# Fitting a minibinder to a helical surface of cellulose synthase

A surface that mixes tyrosine rings and aliphatic side chains with charged groups poses a chemical problem: a binder has to cover the nonpolar parts while leaving the charges a partner or access to water. The target here, a cellulose synthase from Gammaproteobacteria (possibly a single domain of it), presented such a surface to a 64-residue minibinder.

Target sequence: MLKMRDGRRPLAGAVRPLWLALGLVCAGHVLAAEPSAAVVQTPPVVAQSAAAPSAAQISAAQIQQWAYSAQDISLPAVERADALRQLAAYPNQNSLVAVARSLRDENALVREAAVIAADPYQFAHRWRLLSPLLTDSSAEVRRVATLNLARDYGAMDEGQLRAMRQPLAEVSDYLAKQPDPALKQLQADLYRWTRQWAKAQAGYEQLLANQPDNPQLWLGLSDNLRAQQRDTEALAVLDKGLTALPENASLHYAKALTQVRLGDKTAAAATMEQAAELAGTNSYFWYLNGVLQEPLDLDKATGSFELAYRISGAPEQLYAVCDIYLRHAHPKSDACMSELGKIAPPEVLAELNGKRSGQAGNPSVLAGQ

Starting binder sequence: NKTAKWLLKVFMERNGFEYDEDDDLDDEEIYEKTIEKGDIGKTLLFFLARVIYGDPEIVILKLP

The two are predicted to dock like this:
């Protein structure tokens, strides 16, 4: 059972603690959260759905303990490496210090884990911290550093591209020799990141012949097409993926984005609503549904923004609720602004009030609050 | 734009990223910095597009 799967396996009869491992397994790995310099990324890391229903909230003390363990050379290298992998999900200043120090650990397993733990930080920081590891004595460390940085290939300057040339060739040769389907998927991703569109497409298509139920392959193939502005072909790929995986929210999400680029906003809104309903705890999908629905159905848009804020509690999503309330003279406008005022500075409130659709004479004026 | 700066600040802090409040970024620089965040920044781009450009759908059309 697991959970390592997505954290919402309907579980029937599930095992117990096994679902504790799920959240992190699925999240991991390839999130390679597409850097896609040239491509709109499809699903974000599944942060909201991975709000693992089982997990006790990870405390600041636990995160700090992992940062200490990573740097404690009295611990076995495996334990230091495991602590670093845990820190990858909790980027903050102390975690970054631990990661930066562990990139110089004498043990290659620890350096490898530190590269993985650097994943959530911005490219300028990752370049500074990881580029020395492009010539690390360990081949495994060189590979993970190269793959980490390659996701931002499109953002690299000429000197960075020169520094990447030999490491990319080495990783490409290594991956070409690997029969493991997960490594073949990584090879296709590397071709896509480095703008080798035809090789990426061939890699994804070959893998899909045996894994039509792997949504990441459909998403990678469609992203590869979208990066080339081949949006009609990307839509066709996503429709084929949805035939195999009709309840996959990420595929519906990617389809909705592609439909917006093709100018079919009515279809995009319907597709996005489907994605949000299928991933009902994903506040980002509800927010985007609110954006796409607003010109078509104000009640759906308002409800979607309210749901997004209810799920996340995020200040920016409360701002979005107040914004749509004010622009449409919603009866709850003043109550929303009162809540927002607890966390936003006066300048933000004043700017937002300037959007008020002050339609006097409607019933909401009497409802007041 | 003070609202754009505030949105960036709260997003960065909530997600554990470093944020330098003293940077004097204009609206286009704030938007470009958010693009550099990749998938994590995608949500914030839609907020910024509404705040800066008045059109949240511009995010999809502006990214290649």
């Amino acid at each position: 059972m697991l959970k390592m799967r997505d954290g919402r396996r309907p579980l029937a009869g599930a095992v117990r603690p096994l679902w504790l491992a799920l959240g992190l397994v699925c999240a991991g790995h390839v999130l390679a959260a597409e850097p896609s310099a040239a491509v709109v990324q499809t699903p974000p890391v599944v942060a909201q759905s991975a709000a693992a229903p089982s997990a006790a909230q990870i405390s600041a003390a636990q995160i700090q303990q992992w940062a200490y363990s990573a740097q404690d050379i009295s611990l076995p290298a495996v334990e230091r490496a495991d602590a670093l992998r845990q820190l990858a999900a909790y980027p903050n200043q102390n975690s970054l210090v631990a990661v930066a120090r562990s990139l110089r650990d004498e043990n290659a397993l620890v350096r490898e884990a530190a590269v993985i733990a650097a994943d959530p930080y911005q490219f300028a920081h990752r370049w500074r911290l990881l580029s020395p590891l492009l010539t690390d004595s360990s081949a495994e460390v060189r590979r993970v550093a190269t793959l980490n940085l390659a996701r931002d290939y499109g953002a690299m300057d000429e000197g960075q591209l020169r520094a990447m040339r030999q490491p990319l060739a080495e990783v490409s040769d290594y991956l070409a020799k690997q029969p493991d389907p997960a490594l073949k998927q990584l090879q296709a991703d590397l071709y896509r990141w480095t703008r080798q569109w035809a090789k990426a497409q061939a890699g994804y298509e070959q893998l899909l012949a045996n894994q039509p139920d792997n949504p990441q392959l459909w998403l990678g193939l469609s992203d590869n097409l979208r990066a080339q502005q081949r949006d009609t072909e990307a839509l066709a790929v996503l429709d084929k993926g949805l035939t195999a995986l009709p309840e996959n929210a990420s595929l519906h999400y990617a389809k909705a984005l592609t439909q917006v680029r093709l100018g079919d906003k009515t279809a995009a809104a319907a597709t996005m609503e489907q994605a949000a309903e299928l991933a009902g705890t994903n506040s980002y999908f509800w927010y985007l549904n609110g954006v796409l629905q607003e010109p078509l159905d104000l009640d759906k848009a308002t409800g979607s923004f309210e749901l997004a804020y209810r799920i996340s509690g995020a200040p920016e999503q409360l701002y979005a609720v107040c914004d749509i309330y004010l622009r449409h003279a919603h009866p709850k406008s003043d109550a929303c602004m009162s809540e927002l005022g607890k966390i936003a500075p006066p300048e933000v409130l004043a700017e937002l009030n300037g959007k008020r659709s002050g339609q006097a004479g409607n019933p909401s004026v009497l409802a007041g609050q | 734009n003070k609202t754009a700066k505030w949105l960036l600040k709260v997003f960065m802090e909530r997600n554990g990223f470093e944020y330098d409040e003293d940077d004097d970024l204009d609206d286009e620089e704030i938007y470009e910095k958010t693009i550099e965040k990749g998938d994590i920044g995608k949500t914030l781009l839609f907020f910024l597009a509404r705040v800066i450009y008045g059109d949240p759908e511009i995010v999809i059309l502006k990214l290649p």

All structures and binding outcomes below were computed, and none was checked by experiment. Each candidate carried one substitution and was compared with its parent, the best design up to that point.

## Helices 2 and 4 at the edges of the site

The first candidate carried K37F in binder helix 2, where lysine only grazed the target's Gln122. Following this substitution, the binder was predicted to bind more strongly, and it became the parent. Phe37 made equally little contact, but the pose shifted, bringing binder Glu36 against Gln122 while binder Glu57 stopped packing against target Lys265. The benefit may have come from how the helix settled, since the ring itself touched so little.

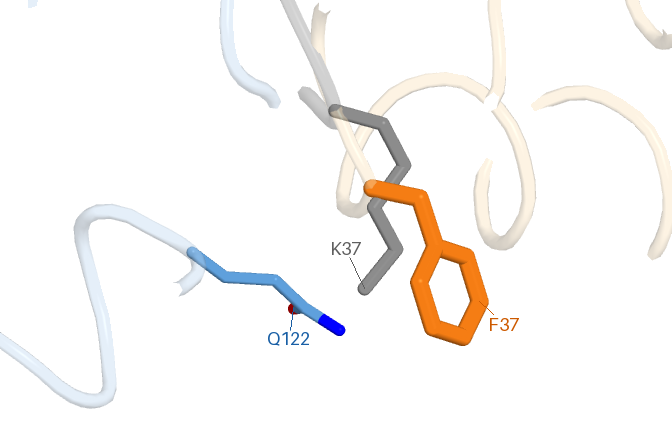
K37F beside target Gln122, with the old side chain in gray, the new one in orange and the target in blue. Throughout, dashed lines are the polar contacts of just the one model drawn; the text follows the consensus of the predictions, so the two can differ.

L61S, in helix 4, replaced a leucine that lay against target Val260 and Arg261. The variant showed essentially unchanged predicted binding, so the parent was kept. Ser61 gave up that packing, but its backbone hydrogen-bonded to Arg261, and binder Thr43 reached target Gln317. Either these gains offset the loss or the leucine had contributed little.

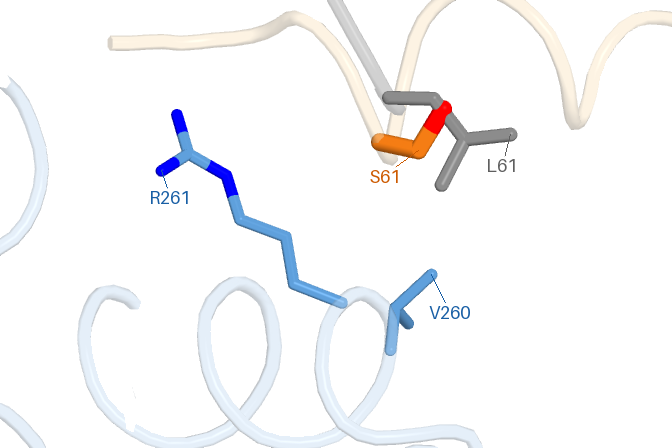
L61S with target Val260 and Arg261.

## Helices 1 and 3 against the target's helices

W6L changed a helix 1 tryptophan that rested on target Pro315, Tyr319, Ala344, Pro345 and Val348. The substitution was predicted to impair binding severely and was discarded. The complex could no longer be modelled reliably, so no new contacts could be assigned. Leucine is hydrophobic too, but it was probably too small to span the surface that the broad indole ring had covered.

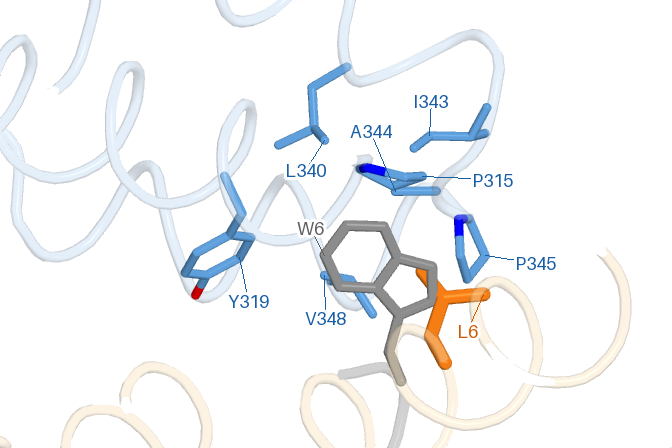
W6L among target Pro315, Tyr319, Leu340, Ile343, Ala344, Pro345 and Val348.

F46L, in helix 3, replaced a ring that contacted target Tyr284, Tyr287 and Leu288. With leucine there, modelled binding was stronger, and the substitution joined K37F in the parent. Leu46 kept both tyrosines and let go of Leu288. As the pose adjusted, binder Thr43 met target Gln317, binder Phe47 moved from target Glu316 and Gln317 to Tyr319, and binder Val51 left that tyrosine. A smaller side chain may have let the helix sit more comfortably, although this exchange of contacts offered no clear explanation.

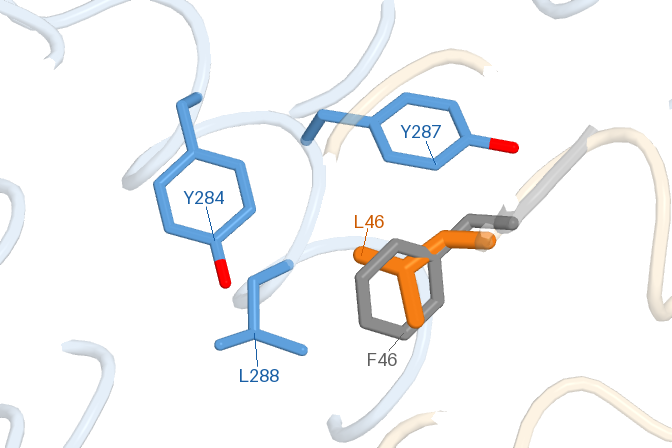
F46L with target Tyr284, Tyr287 and Leu288.

## Either side of the turn between helices 2 and 3

F37Y added a hydroxyl to the helix 2 ring that brushed target Gln122. This variant showed reduced binding in the prediction, and Phe37 stayed. Tyr37 found no lasting contact with the target. Binder Leu7 also came away from target Tyr319, and the backbone hydrogen bond between binder Gly16 and target Gln93 disappeared. The hydroxyl seemed to act indirectly, by favoring a pose that gave up contacts elsewhere.

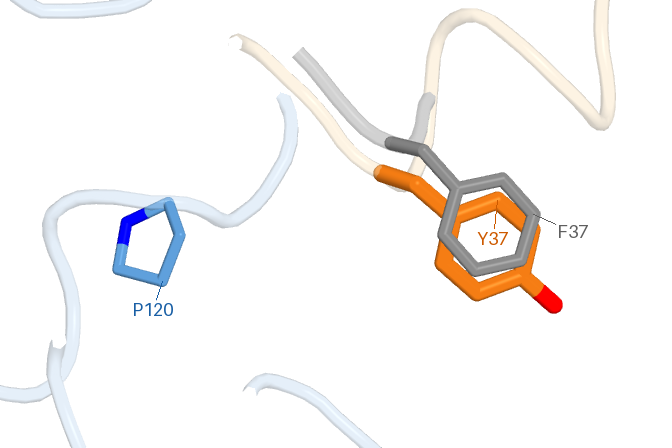
F37Y near target Pro120, with the old binder laid onto the new pose.

T43I exchanged the hydroxyl-bearing threonine of helix 3, then touching target Tyr287 and Gln317, for a larger nonpolar residue. It was computed to impair binding and was not kept. Ile43 held both partners and added target Tyr284, while binder Glu36 lost target Gln122. The extra bulk may have displaced the binder, or a hydroxyl may have better suited these partly polar neighbors. Added packing at one position did not guarantee a better interface.

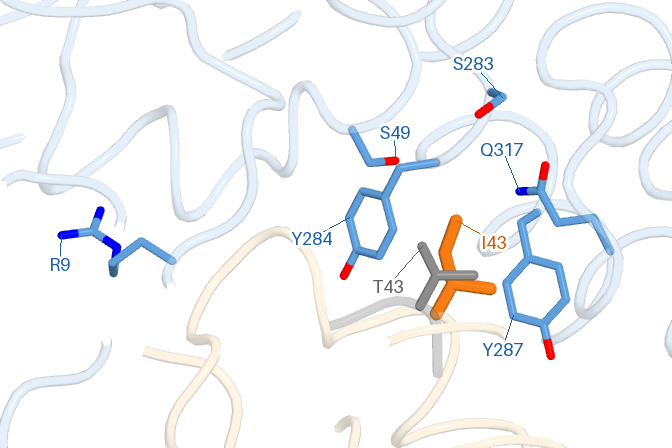
T43I with nearby target residues, including Tyr284, Tyr287 and Gln317.

## The end of helix 4

L61Y altered the leucine that touched target Val260 and Arg261 and, in this parent, also hydrogen-bonded to Arg261 through its backbone. After the change, the binder was expected to bind about as strongly as before, and the parent stood. Tyr61 retained both interactions with Arg261 but lost Val260, and the helix 3 contacts rearranged, with binder Phe47 returning to target Glu316 and Gln317. As with serine, the backbone bond persisted, suggesting that the side chain mattered little.

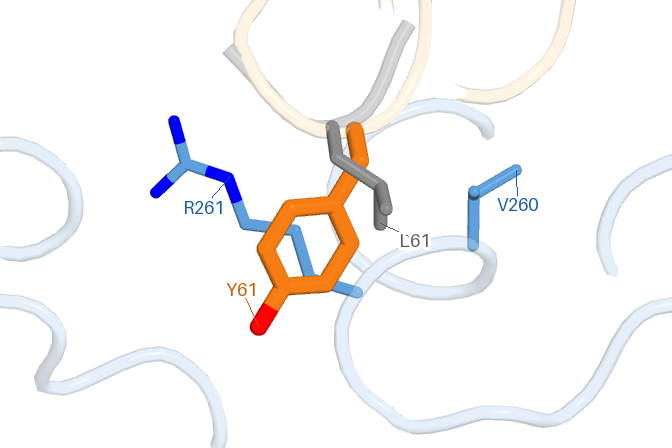
L61Y with target Val260 and Arg261.

## The start of helix 3

G41Y placed a large ring where the binder's glycine had made no consistent target contact. The variant showed sharply reduced predicted binding and was dropped. Tyr41 gained no stable partner either. In the shifted pose, binder Trp6 picked up target Pro315 and binder Glu36 lost target Gln122, changes that hardly explained so large a decline. One possibility is that the binder's own fold had no room for a ring here.

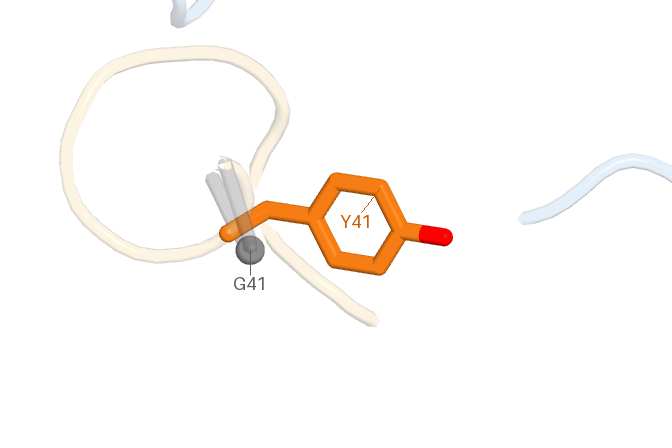
G41Y, with no target residue close enough to be drawn.

D39I removed a negative charge from the binder at a position that only skimmed target Arg9. The substitution was predicted to weaken binding, so Asp39 remained. Ile39 made only glancing contact with target Ala47. Binder Arg14 stopped packing against target Ala314, and contacts around binder Phe47 and Val51 rearranged. Isoleucine probably left nonpolar surface exposed, and it also removed an acidic group of the kind that often stabilizes the start of a helix.

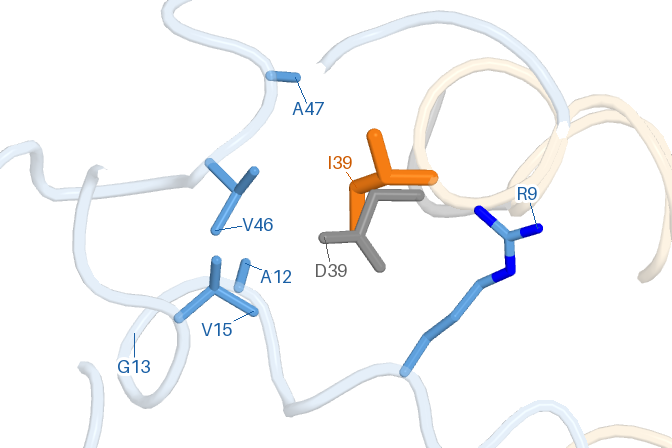
D39I with nearby target residues, including Arg9, Val46 and Ala47.

D39E lengthened the same aspartate near target Arg9 while preserving its charge. Following this substitution, computed binding was about as strong as before, and the parent was retained. Glu39 lay against target Leu11, binder Thr3 gained target Val348, and binder Phe47 again traded target Tyr319 for Glu316 and Gln317. Together with the isoleucine result, this suggested that charge or polarity mattered more here than length.

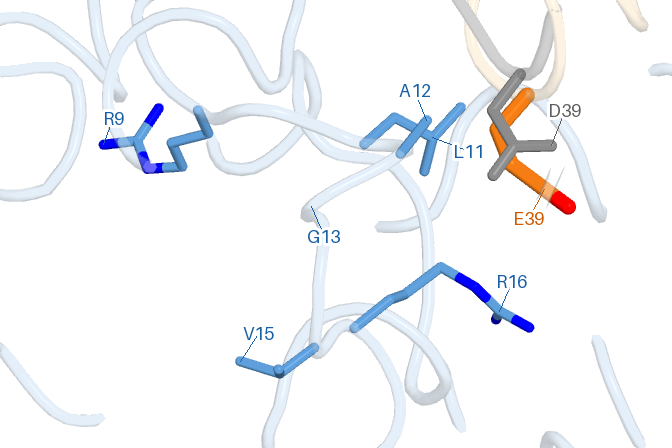
D39E with nearby target residues, including Arg9, Leu11 and Arg16.

I40Y changed the neighboring binder isoleucine, which had no persistent partner on the target. The variant showed much the same modelled binding and was not carried forward. Tyr40 reached Pro91 in a target loop. Aromatic rings often stack well on proline, but this peripheral contact was apparently worth too little to matter.

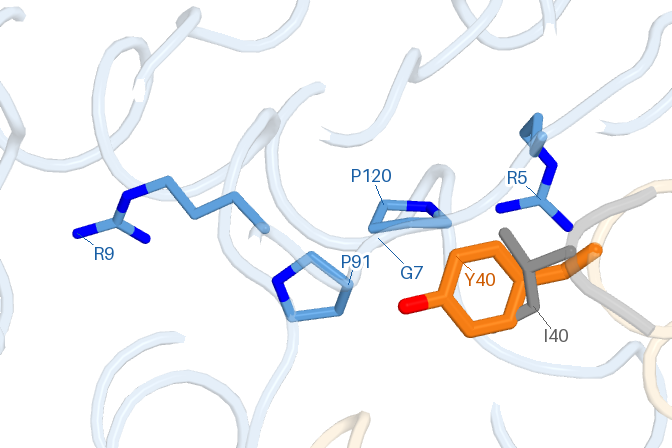
I40Y with nearby target residues, including Arg9, Pro91 and Pro120.

## The contact faces of helices 3 and 4

L61I moved the branch point of the leucine beside target Val260 and Arg261. It was predicted to make no real difference to binding, and leucine stayed. Ile61 lost the side-chain packing but preserved the backbone hydrogen bond to Arg261, again implying that the packing was dispensable.

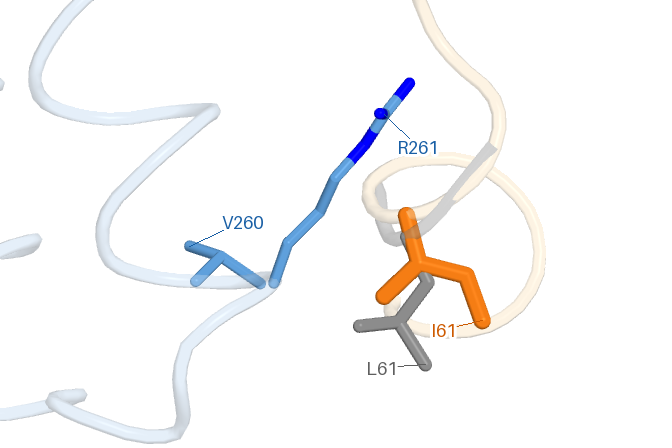
L61I with target Val260 and Arg261.

F47I replaced a ring in the middle of helix 3 that sat against target Tyr287, Tyr319 and Ala320. Following F47I, the binder was predicted to bind far more strongly, and this candidate became the parent. Ile47 kept those partners and also reached Glu316 and Gln317. Elsewhere, binder Thr3, Leu44 and Val51 gained contact with target Val348, Glu316 and Tyr319, respectively. In earlier candidates, Phe47 had alternated between Tyr319 and the Glu316 and Gln317 pair. The compact isoleucine touched them all at once, probably because its shape let the helix seat more closely.

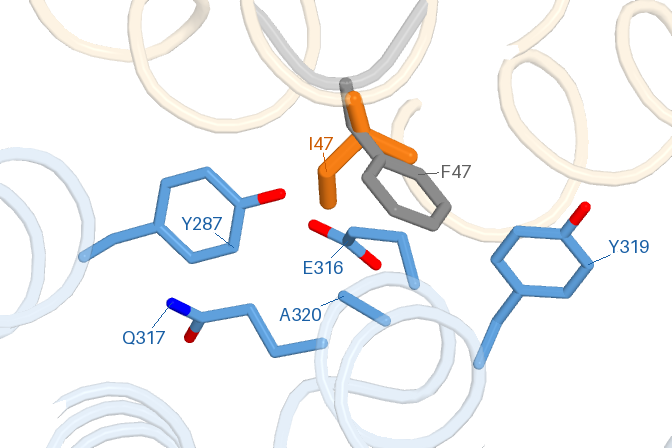
F47I among target Tyr287, Glu316, Gln317, Tyr319 and Ala320.

L61R introduced a positive charge where the new parent's leucine still contacted target Val260 and Arg261. The variant showed about the same predicted binding, leaving the parent in place. Arg61 hydrogen-bonded to the backbone of both residues, lay against Val260 and kept its own backbone bond to Arg261. The new bonds may only have repaid the cost of drawing a charged group out of water.

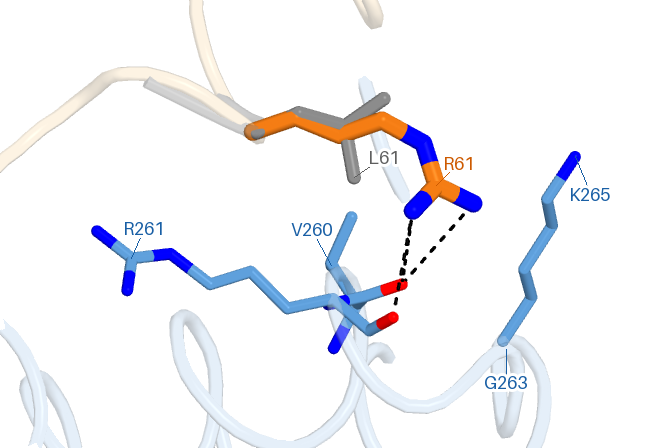
L61R with target Val260, Arg261, Gly263 and Lys265.

## The interface as a whole

The best design was K37F/F46L/F47I, which had a confidently modelled interface and far better predicted binding than the start.

Its sequence: NKTAKWLLKVFMERNGFEYDEDDDLDDEEIYEKTIEFGDIGKTLLLILARVIYGDPEIVILKLP

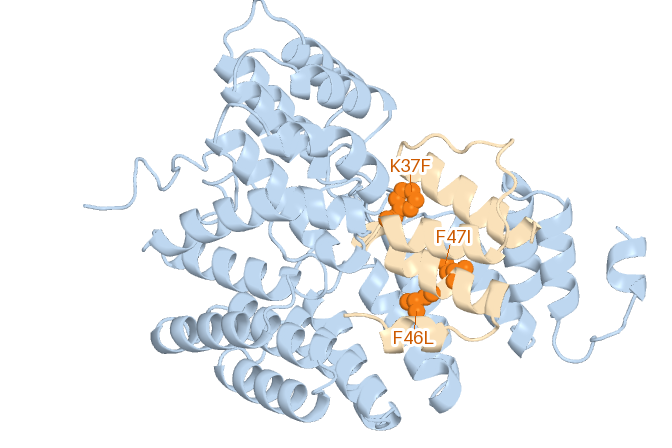
The whole final complex, with the target in pale blue, the binder in pale orange and the side chains that differ from the start as orange spheres.

The predictions favored an interface carried by binder helices 1 and 3, with hydrophobic side chains sized to each site. Position 6 called for the broad tryptophan over target Tyr319, Pro345 and Val348. Around target Tyr287, smaller aliphatic residues outperformed phenylalanine: leucine at binder position 46 and, above all, isoleucine at 47. Polar contacts surrounded this packing, pairing binder Thr3, Arg14, Arg50 and Glu57 with target Glu351, Glu316, Glu294 and Lys265, respectively, although no substitution tested them.

Toward the binder's edges, the models preferred phenylalanine at 37 and an acidic residue at 39. Position 40 accepted isoleucine or tyrosine, and position 61 tolerated every side chain tried while its backbone bonded to target Arg261. The changes to avoid, by these predictions, were shrinking Trp6 to leucine, putting a bulky ring at Gly41, adding a hydroxyl to Phe37, and replacing the polar Asp39 or Thr43 with isoleucine.